Mutating a nanobody against an archaeal cupin

The target was a cupin domain-containing protein from Archaea, possibly one domain of a longer chain. Its site combined hydrophobic strand residues with charged side chains on the strands and neighboring loops.

Target sequence: MSHPKFIEKPWGHEEVLYETSDFIVLRMFIKRGEETSLHKHLNRDEYFIIVRGKGLLFLGKRKTPIKRGKMIHIRKGQEHLWIADEDLEIIEVTTPPLNDLVRIEDKYGRVKKSETNE

Starting nanobody: EVQLVESGGGLVQAGGSLRLSCAASGFTVSKHLMTWYRQAPGKEREWVAAITVRGTLLYADSVKGRFTISRDNSKNTVYLQMNSLKPEDTAVYYCNVNRRGRSYYGKEYWGQGTQVTVSS

The two are predicted to dock like this:
């Protein structure tokens, strides 16, 4: 098992529900009123099913309302940002490894400029 | 009584600049999702810039590096600074708010729009 079972985030958390060498199933929880970073994944597609809650997704040229039952496919390299209107629970299916995330904008200070740590 | 009033549009040469303003009343701009849209004749309306409640700035690819969204909370106004304008930026520009009610951003309000025309 190469990923922690429970992953804390400033906006909520992710929980690994099932993991194989080929794919990972996660539960994402985004607290009401929070947002993720604007980010992309270099090497993996993500498939999402909204289980509970409502919000907005900025993906490409669209600002799309999301709610229970909505299914979303985000291709590798696509920048996106989730906004939670209500507590938002999402099932995500993707591929390992989970460490290919690139943050473009982050109000929680997690974006590293110049990428030199001194 | 929510109102959004855009201003600052006009005719400008390609390569020029304009600053659009969206004066808001009936709500506080810093507490809601504010988005600039545009609509060219015969085209669907598209978002171009947004500022979230948490202050994250978002830009459509077609305007990145040329447009800047900002807000002035003392004037309850959102701005769109448009630089290096191109003929394809010609459109009616609309201010939009997704008002955050108790639990969602579901209620949208729109301004009347302001025309931007970029001549070659």
């Amino acid at each position: 098992m190469s990923h922690p079972k429970f992953i804390e985030k400033p906006w909520g958390h992710e929980e690994v529900l099932y993991e194989t060498s080929d794919f990972i199933v996660l539960r994402m929880f985004i607290k009401r009123g929070e947002e993720t970073s604007l980010h992309k994944h270099l090497n993996r597609d993500e498939y999402f099913i909204i289980v509970r809650g409502k919000g907005l997704l900025f993906l490409g040229k669209r600002k799309t309302p999301i709610k229970r039952g909505k299914m979303i496919h985000i291709r590798k390299g696509q920048e996106h940002l989730w906004i939670a209107d209500e507590d938002l629970e999402i099932i995500e299916v993707t591929t390992p490894p989970l460490n290919d995330l690139v943050r473009i904008e982050d109000k929680y200070g997690r974006v590293k400029k110049s990428e030199t740590n001194e | 009584e929510v109102q959004l009033v855009e201003s600052g549009g006009g005719l400008v040469q390609a390569g020029g600049s304009l600053r659009l303003s969206c004066a808001a009343s009936g709500f506080t701009v810093s507490k809601h999702l504010m988005t600039w849209y545009r609509q060219a004749p015969g085209k669907e309306r598209e978002w171009v810039a947004a500022i979230t409640v948490r202050g994250t700035l978002l830009y459509a690819d077609s305007v990145k590096g040329r447009f800047t969204i900002s807000r002035d909370n003392s004037k309850n106004t959102v701005y769109l600074q448009m630089n290096s304008l191109k003929p394809e930026d010609t459109a009616v520009y609309y201010c939009n708010v997704n008002r955050r009610g108790r639990s969602y951003y579901g209620k949208e309000y729109w301004g009347q729009g302001t025309q931007v025309t970029v001549s070659s």

Positions were numbered sequentially along each chain, without an antibody numbering scheme. All structures and binding effects were computed, and none was measured. Each trial modified the running best, initially the starting nanobody, and was compared with it.

Trial 1 changed L to Y at position 33 in CDR1, where leucine packed against target F58 and I83. The mutation was computed to be strongly unfavorable. No reliable pose emerged, perhaps because this hydrophobic patch had no room for a larger ring with a polar tip.

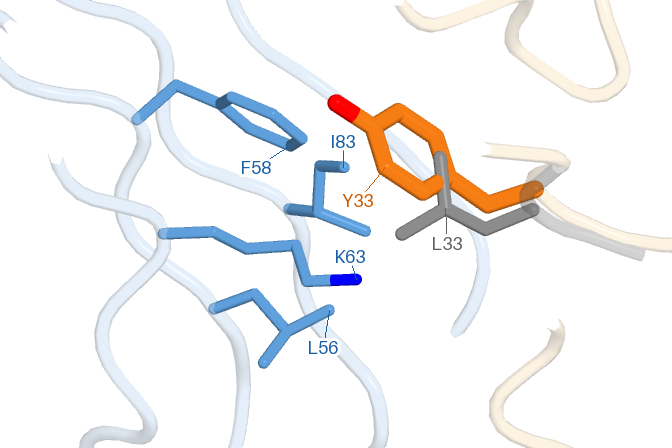
L to Y at position 33, overlaid on the earlier pose near target F58 and I83, with the old side chain gray, the new one orange and target residues blue. These views use one predicted model apiece and draw its polar contacts as dashes; the discussion ignores those that don't recur across predictions.

Trial 2 changed T to P at position 56 in CDR2, where threonine hydrogen-bonded to target E35. This gave a large predicted loss, and the binder's placement became uncertain. Proline lacks the hydroxyl and restricts the backbone, and either could have mattered.

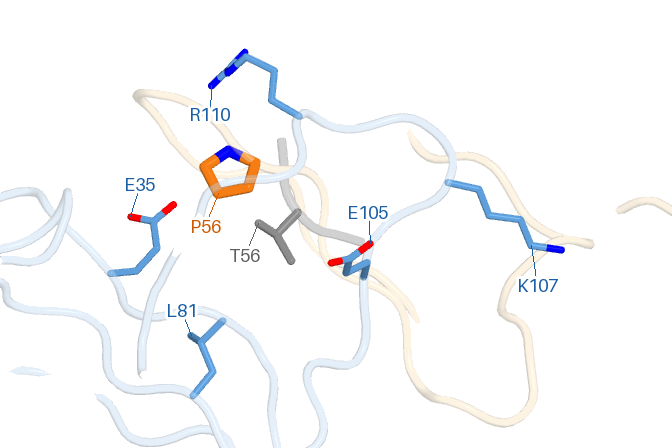
T to P at position 56, with target E35 and L81.

Trial 3 changed R to D at position 54 in CDR2. The arginine formed a salt bridge with target E34 and lay against target E35 and K107. The variant came out far behind in the prediction, with no dependable pose. A carboxylate beside these glutamates probably turned attraction into repulsion.

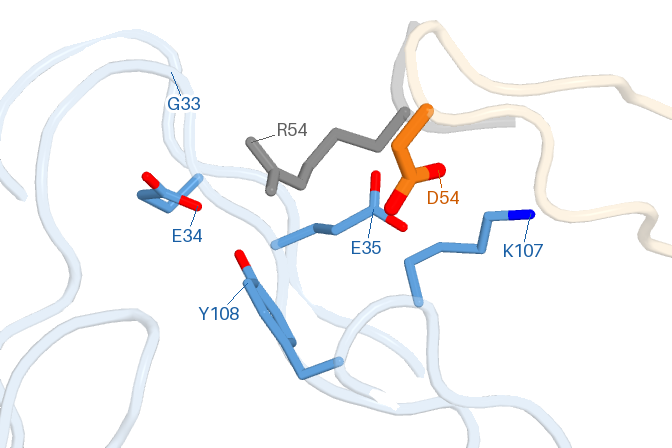
R to D at position 54, overlaid on the earlier pose near target E34, E35 and K107.

Trial 4 changed N to L at position 96 in CDR3, where asparagine hydrogen-bonded to target K63. The calculation strongly disfavored it and settled on no clear arrangement. Leucine's side chain cannot accept a hydrogen bond, which likely deprived the lysine of a partner.

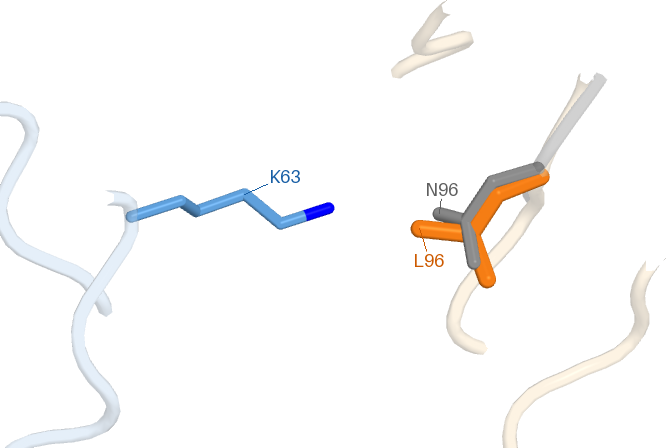
N to L at position 96, overlaid on the earlier pose near target K63.

Trial 5 changed R to K at position 54, again replacing the arginine that contacted target E34, E35 and K107. This was a predicted gain and became the running best. Lysine kept the salt bridge and packed against both glutamates, though no longer against K107. Binder T56 reached target L81, while binder Y105 traded target I83 and a backbone hydrogen bond to D85 for target P65. A slimmer positive side chain may have fitted the acidic loop better.

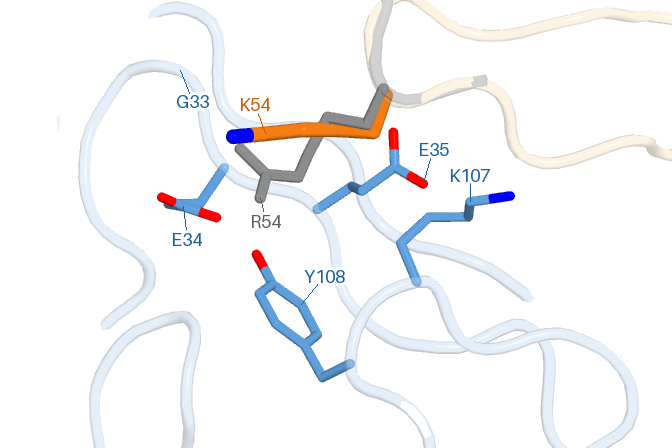
R to K at position 54, with target E34, E35 and K107.

Trial 6 changed L to Y at position 58 in CDR2, where leucine rested on target L38 and F58. The result was a large predicted loss, without a trustworthy pose. The rigid ring may have fitted poorly where a branched aliphatic side chain had sat.

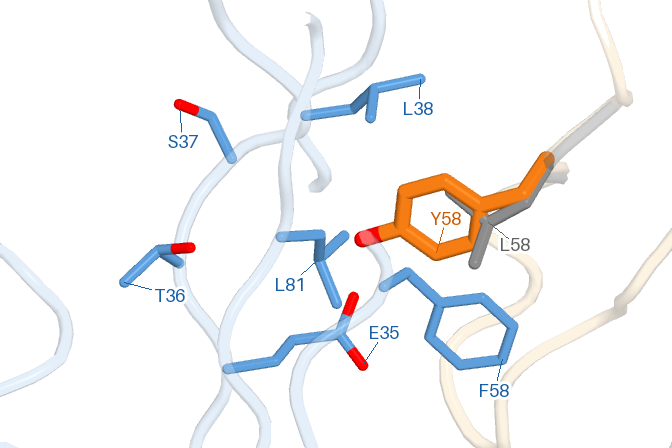
L to Y at position 58, overlaid on the earlier pose near target L38, F58 and L81.

Trial 7 changed L to R at position 58 and R to H at position 102. The leucine packed on target L38 and F58, while the CDR3 arginine only grazed target E86. The pair was computed to be strongly unfavorable, and the complex could not be placed with confidence. A charge in the hydrophobic patch was a plausible cause, but the mutations were not separated.

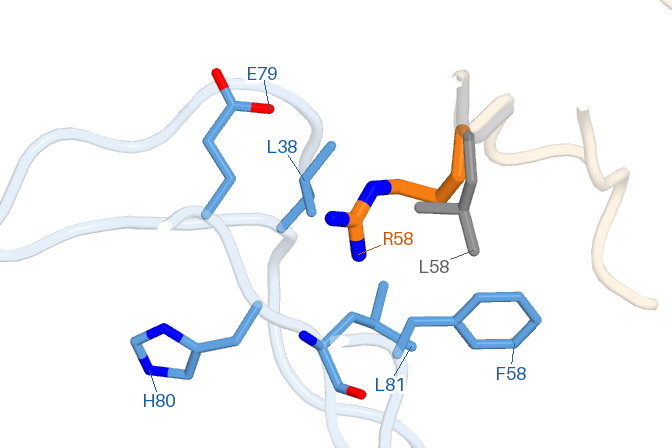
L to R at position 58, overlaid on the earlier pose near target L38, F58 and L81.

Trial 8 changed T to Q at position 35 in CDR1 and G to D at position 55 in CDR2. The threonine hydrogen-bonded to target K63, and the glycine backbone to target K107. Together they came out far behind in the prediction, with no reliable pose. Glutamine may have been too long, or aspartate may have strained the turn.

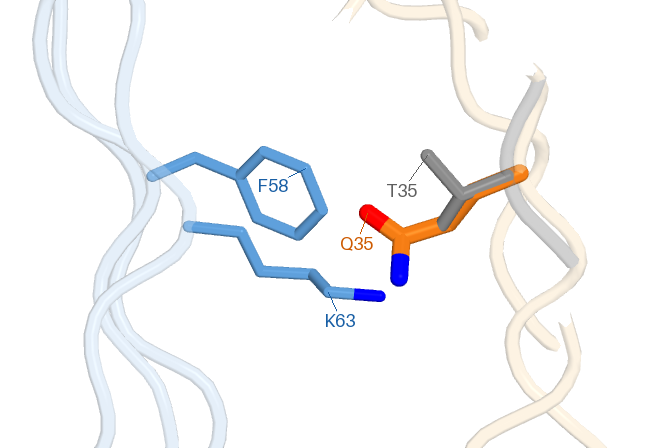
T to Q at position 35, overlaid on the earlier pose near target F58 and K63.

Trial 9 changed Y to G at position 104 and Y to S at position 105, both in CDR3. Binder Y104 brushed target L56 and D85, and binder Y105 packed against target L56 and P65. The calculation favored the pair, and both were carried forward. The pose shifted, leaving the glycine in slight contact with target D85 and E86, and the serine with target K54 and D85. These sparse contacts did not explain the gain, though shedding the rings may have let the binder settle differently.

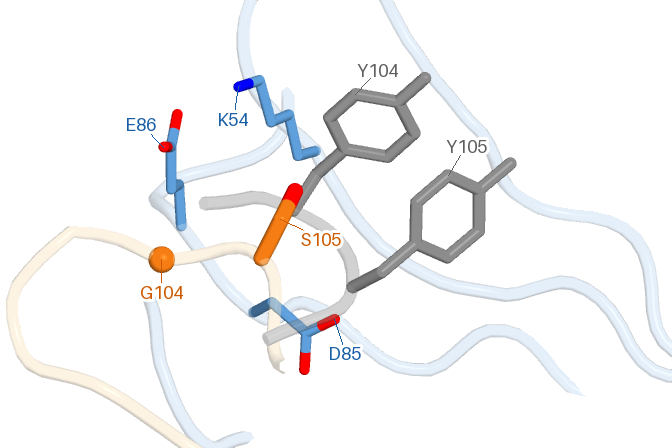
Y to G at position 104 and Y to S at position 105, with the old binder overlaid on the new pose near target K54, D85 and E86.

Trial 10 changed N to H at position 98 in CDR3, where asparagine touched target L56 and hydrogen-bonded to target K63. It came out ahead in the prediction and became the running best. In a shifted pose, histidine kept the L56 contact, gave up K63, and both packed against and hydrogen-bonded to target D85. Its polar ring seemed suited to this border between hydrophobic and acidic surface. Binder L57 also reached target G109, and new hydrogen bonds joined binder S105 to target K54 and the binder K54 backbone to target E35.

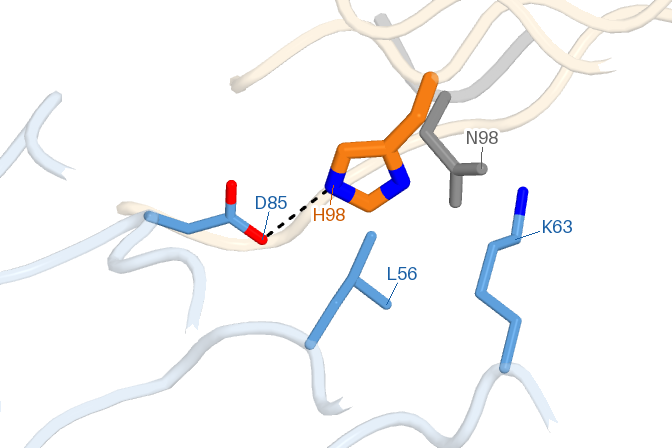
N to H at position 98, with target L56, K63 and D85.

Trial 11 changed G to L at position 101 and G to N at position 104. In CDR3, the G101 backbone hydrogen-bonded to target R32, while G104 lightly touched target R32, K54, D85 and E86. The outcome was a predicted loss. Neither new residue held a steady contact, and binder L57, L58 and S105 lost contacts with target G109, L81 and K54, respectively. Either side chain might have reshaped the loop.

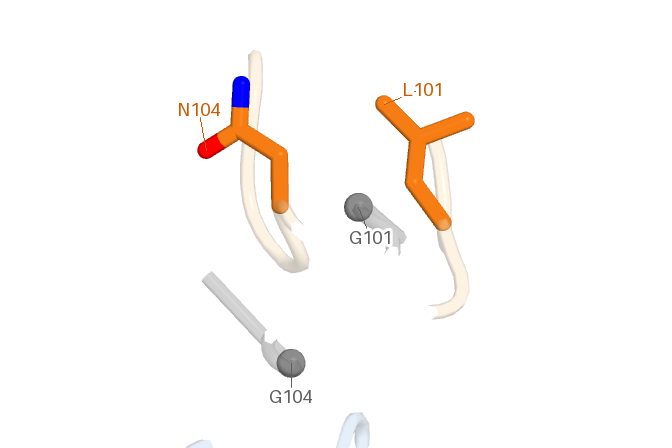
G to L at position 101 and G to N at position 104, with the old binder overlaid on the new pose and no target residue close enough to draw.

Trial 12 changed G to W at position 101, whose backbone bonded to target R32. This was strongly disfavored by the calculation. Tryptophan only skimmed R32, and binder L57 left target G109. The bulky ring possibly disturbed the loop while finding little to pack against.

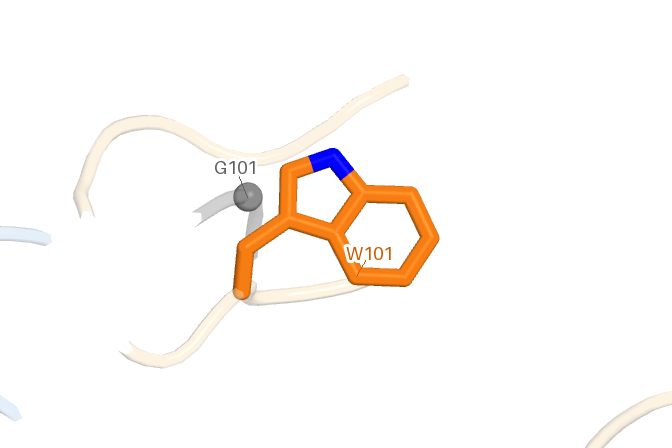
G to W at position 101, with the old binder overlaid on the new pose and no target residue close enough to draw.

Trial 13 changed G to W at position 104, which lay loosely against target R32, K54, D85 and E86. It was computed to be unfavorable. Tryptophan found no lasting partner, binder R100 moved from target D85 to G33, and binder R102 approached the like-charged target R32. Binder L57 and L58 also lost packing, suggesting that bulk here unsettled the wider interface.

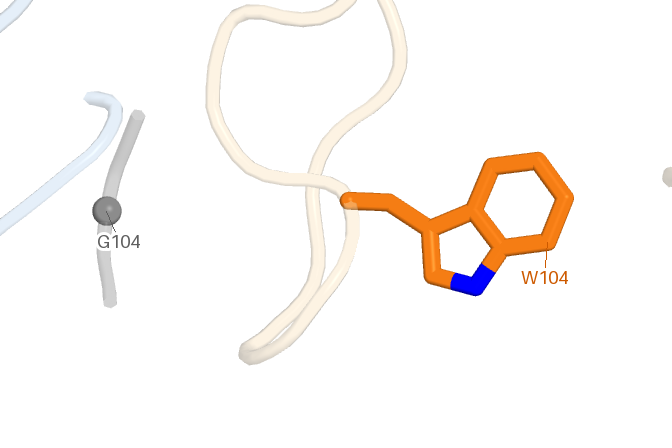
G to W at position 104, with the old binder overlaid on the new pose and no target residue close enough to draw.

Trial 14 changed G to D at position 101, the glycine hydrogen-bonded to target R32. The prediction was essentially unchanged, and the running best stayed. Aspartate made no steady contact, so the R32 bond appeared dispensable. The earlier losses involving this position may have owed more to hydrophobic bulk.

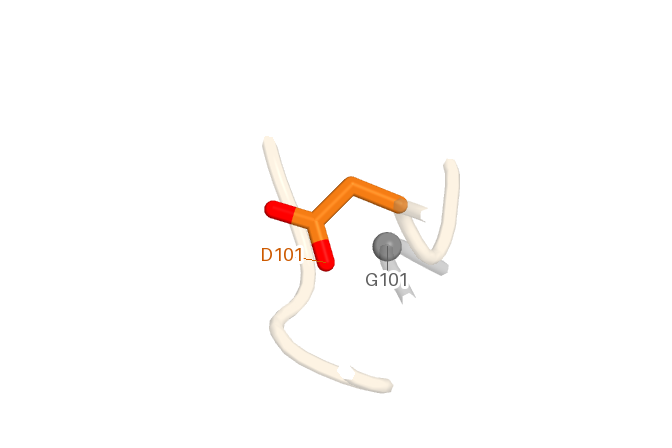
G to D at position 101, with no target residue close enough to draw.

Trial 15 changed L to F at position 58, where leucine now packed against target L38, F58 and L81. A large predicted loss followed. Phenylalanine kept L38 and L81 but lost target F58, and the pose shifted. Binder E44 gained a salt bridge to target R62, but binder K54, T56 and G101 lost contacts, and binder D61 neared the like-charged target E79. As with tyrosine, shape was the likely problem, since hydrophobicity alone did not suffice.

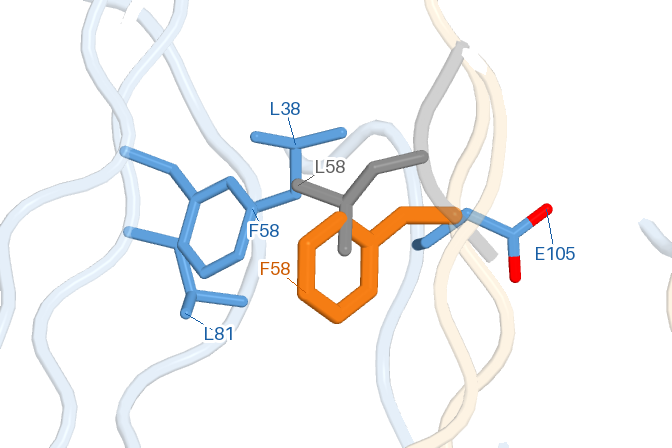
L to F at position 58, with target L38, F58 and L81.

Trial 16 changed S to P at position 105, where serine hydrogen-bonded to target K54. It came out about level in the prediction and was not kept. Proline packed against that lysine, and the binder G104 and G106 backbones bonded to target E86 and D85. These additions may have offset the loss of the serine bond and of binder L57's contact with target G109.

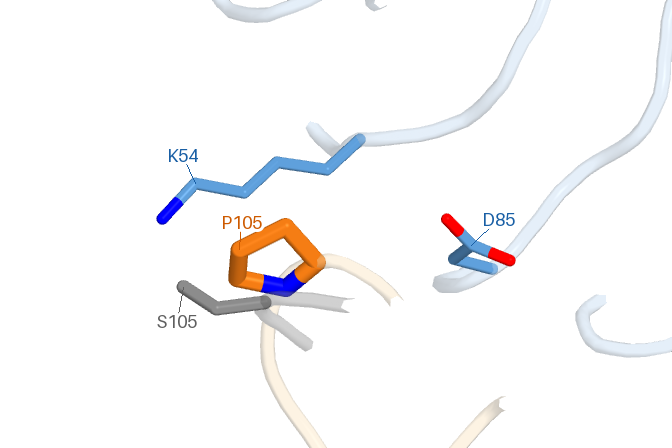
S to P at position 105, with target K54 and D85.

Trial 17 changed G to D at position 106 in CDR3, where glycine just reached target D85. The mutation was computed to be strongly unfavorable. Aspartate made no stable contact, the pose moved, and binder T35, L57 and G101 lost their contacts with target K63, G109 and R32. Repulsion from D85 or reduced loop flexibility could have been responsible.

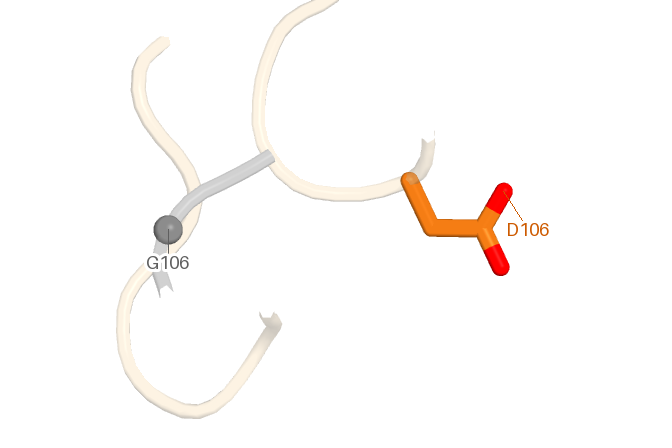
G to D at position 106, with the old binder overlaid on the new pose and no target residue close enough to draw.

The overall best was the design from trial 10, carrying R to K at position 54, N to H at position 98, Y to G at position 104 and Y to S at position 105. It came out far ahead of the start in the prediction, with a confidently modelled interface.

Final nanobody: EVQLVESGGGLVQAGGSLRLSCAASGFTVSKHLMTWYRQAPGKEREWVAAITVKGTLLYADSVKGRFTISRDNSKNTVYLQMNSLKPEDTAVYYCNVHRRGRSGSGKEYWGQGTQVTVSS

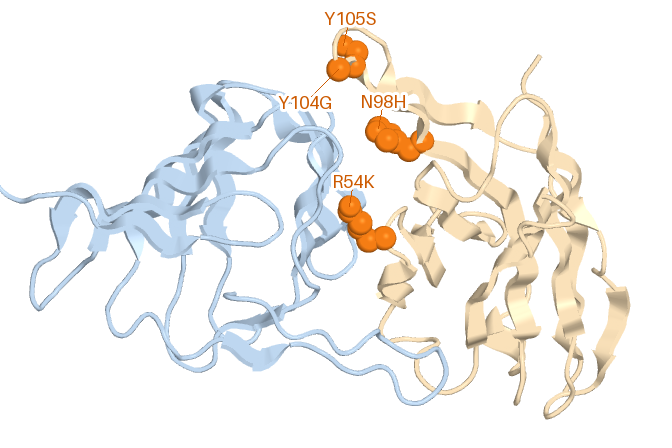
The whole final complex, with the target pale blue, the binder pale orange and side chains differing from the start as orange spheres.

The predictions favored a hydrophobic center around target L38, F58, L81 and I83, covered by leucines at binder positions 33 and 58 alongside the unvaried W47 and A50. Around it, they favored polar partners: binder T35, Y37, N96 and E108 for target K63, lysine at binder position 54 for target E34, binder T52 and T56 for target E35, and histidine at binder position 98 for target L56 and D85. In CDR3 they favored compact residues, with glycine or aspartate at 101, glycine at 104 and 106, and serine or proline at 105. The substitutions to avoid, by these calculations, were aromatic rings at binder positions 33 and 58, tryptophan at 101 or 104, aspartate at 54 or 106, and loss of the hydrogen-bonding side chains at 56 and 96.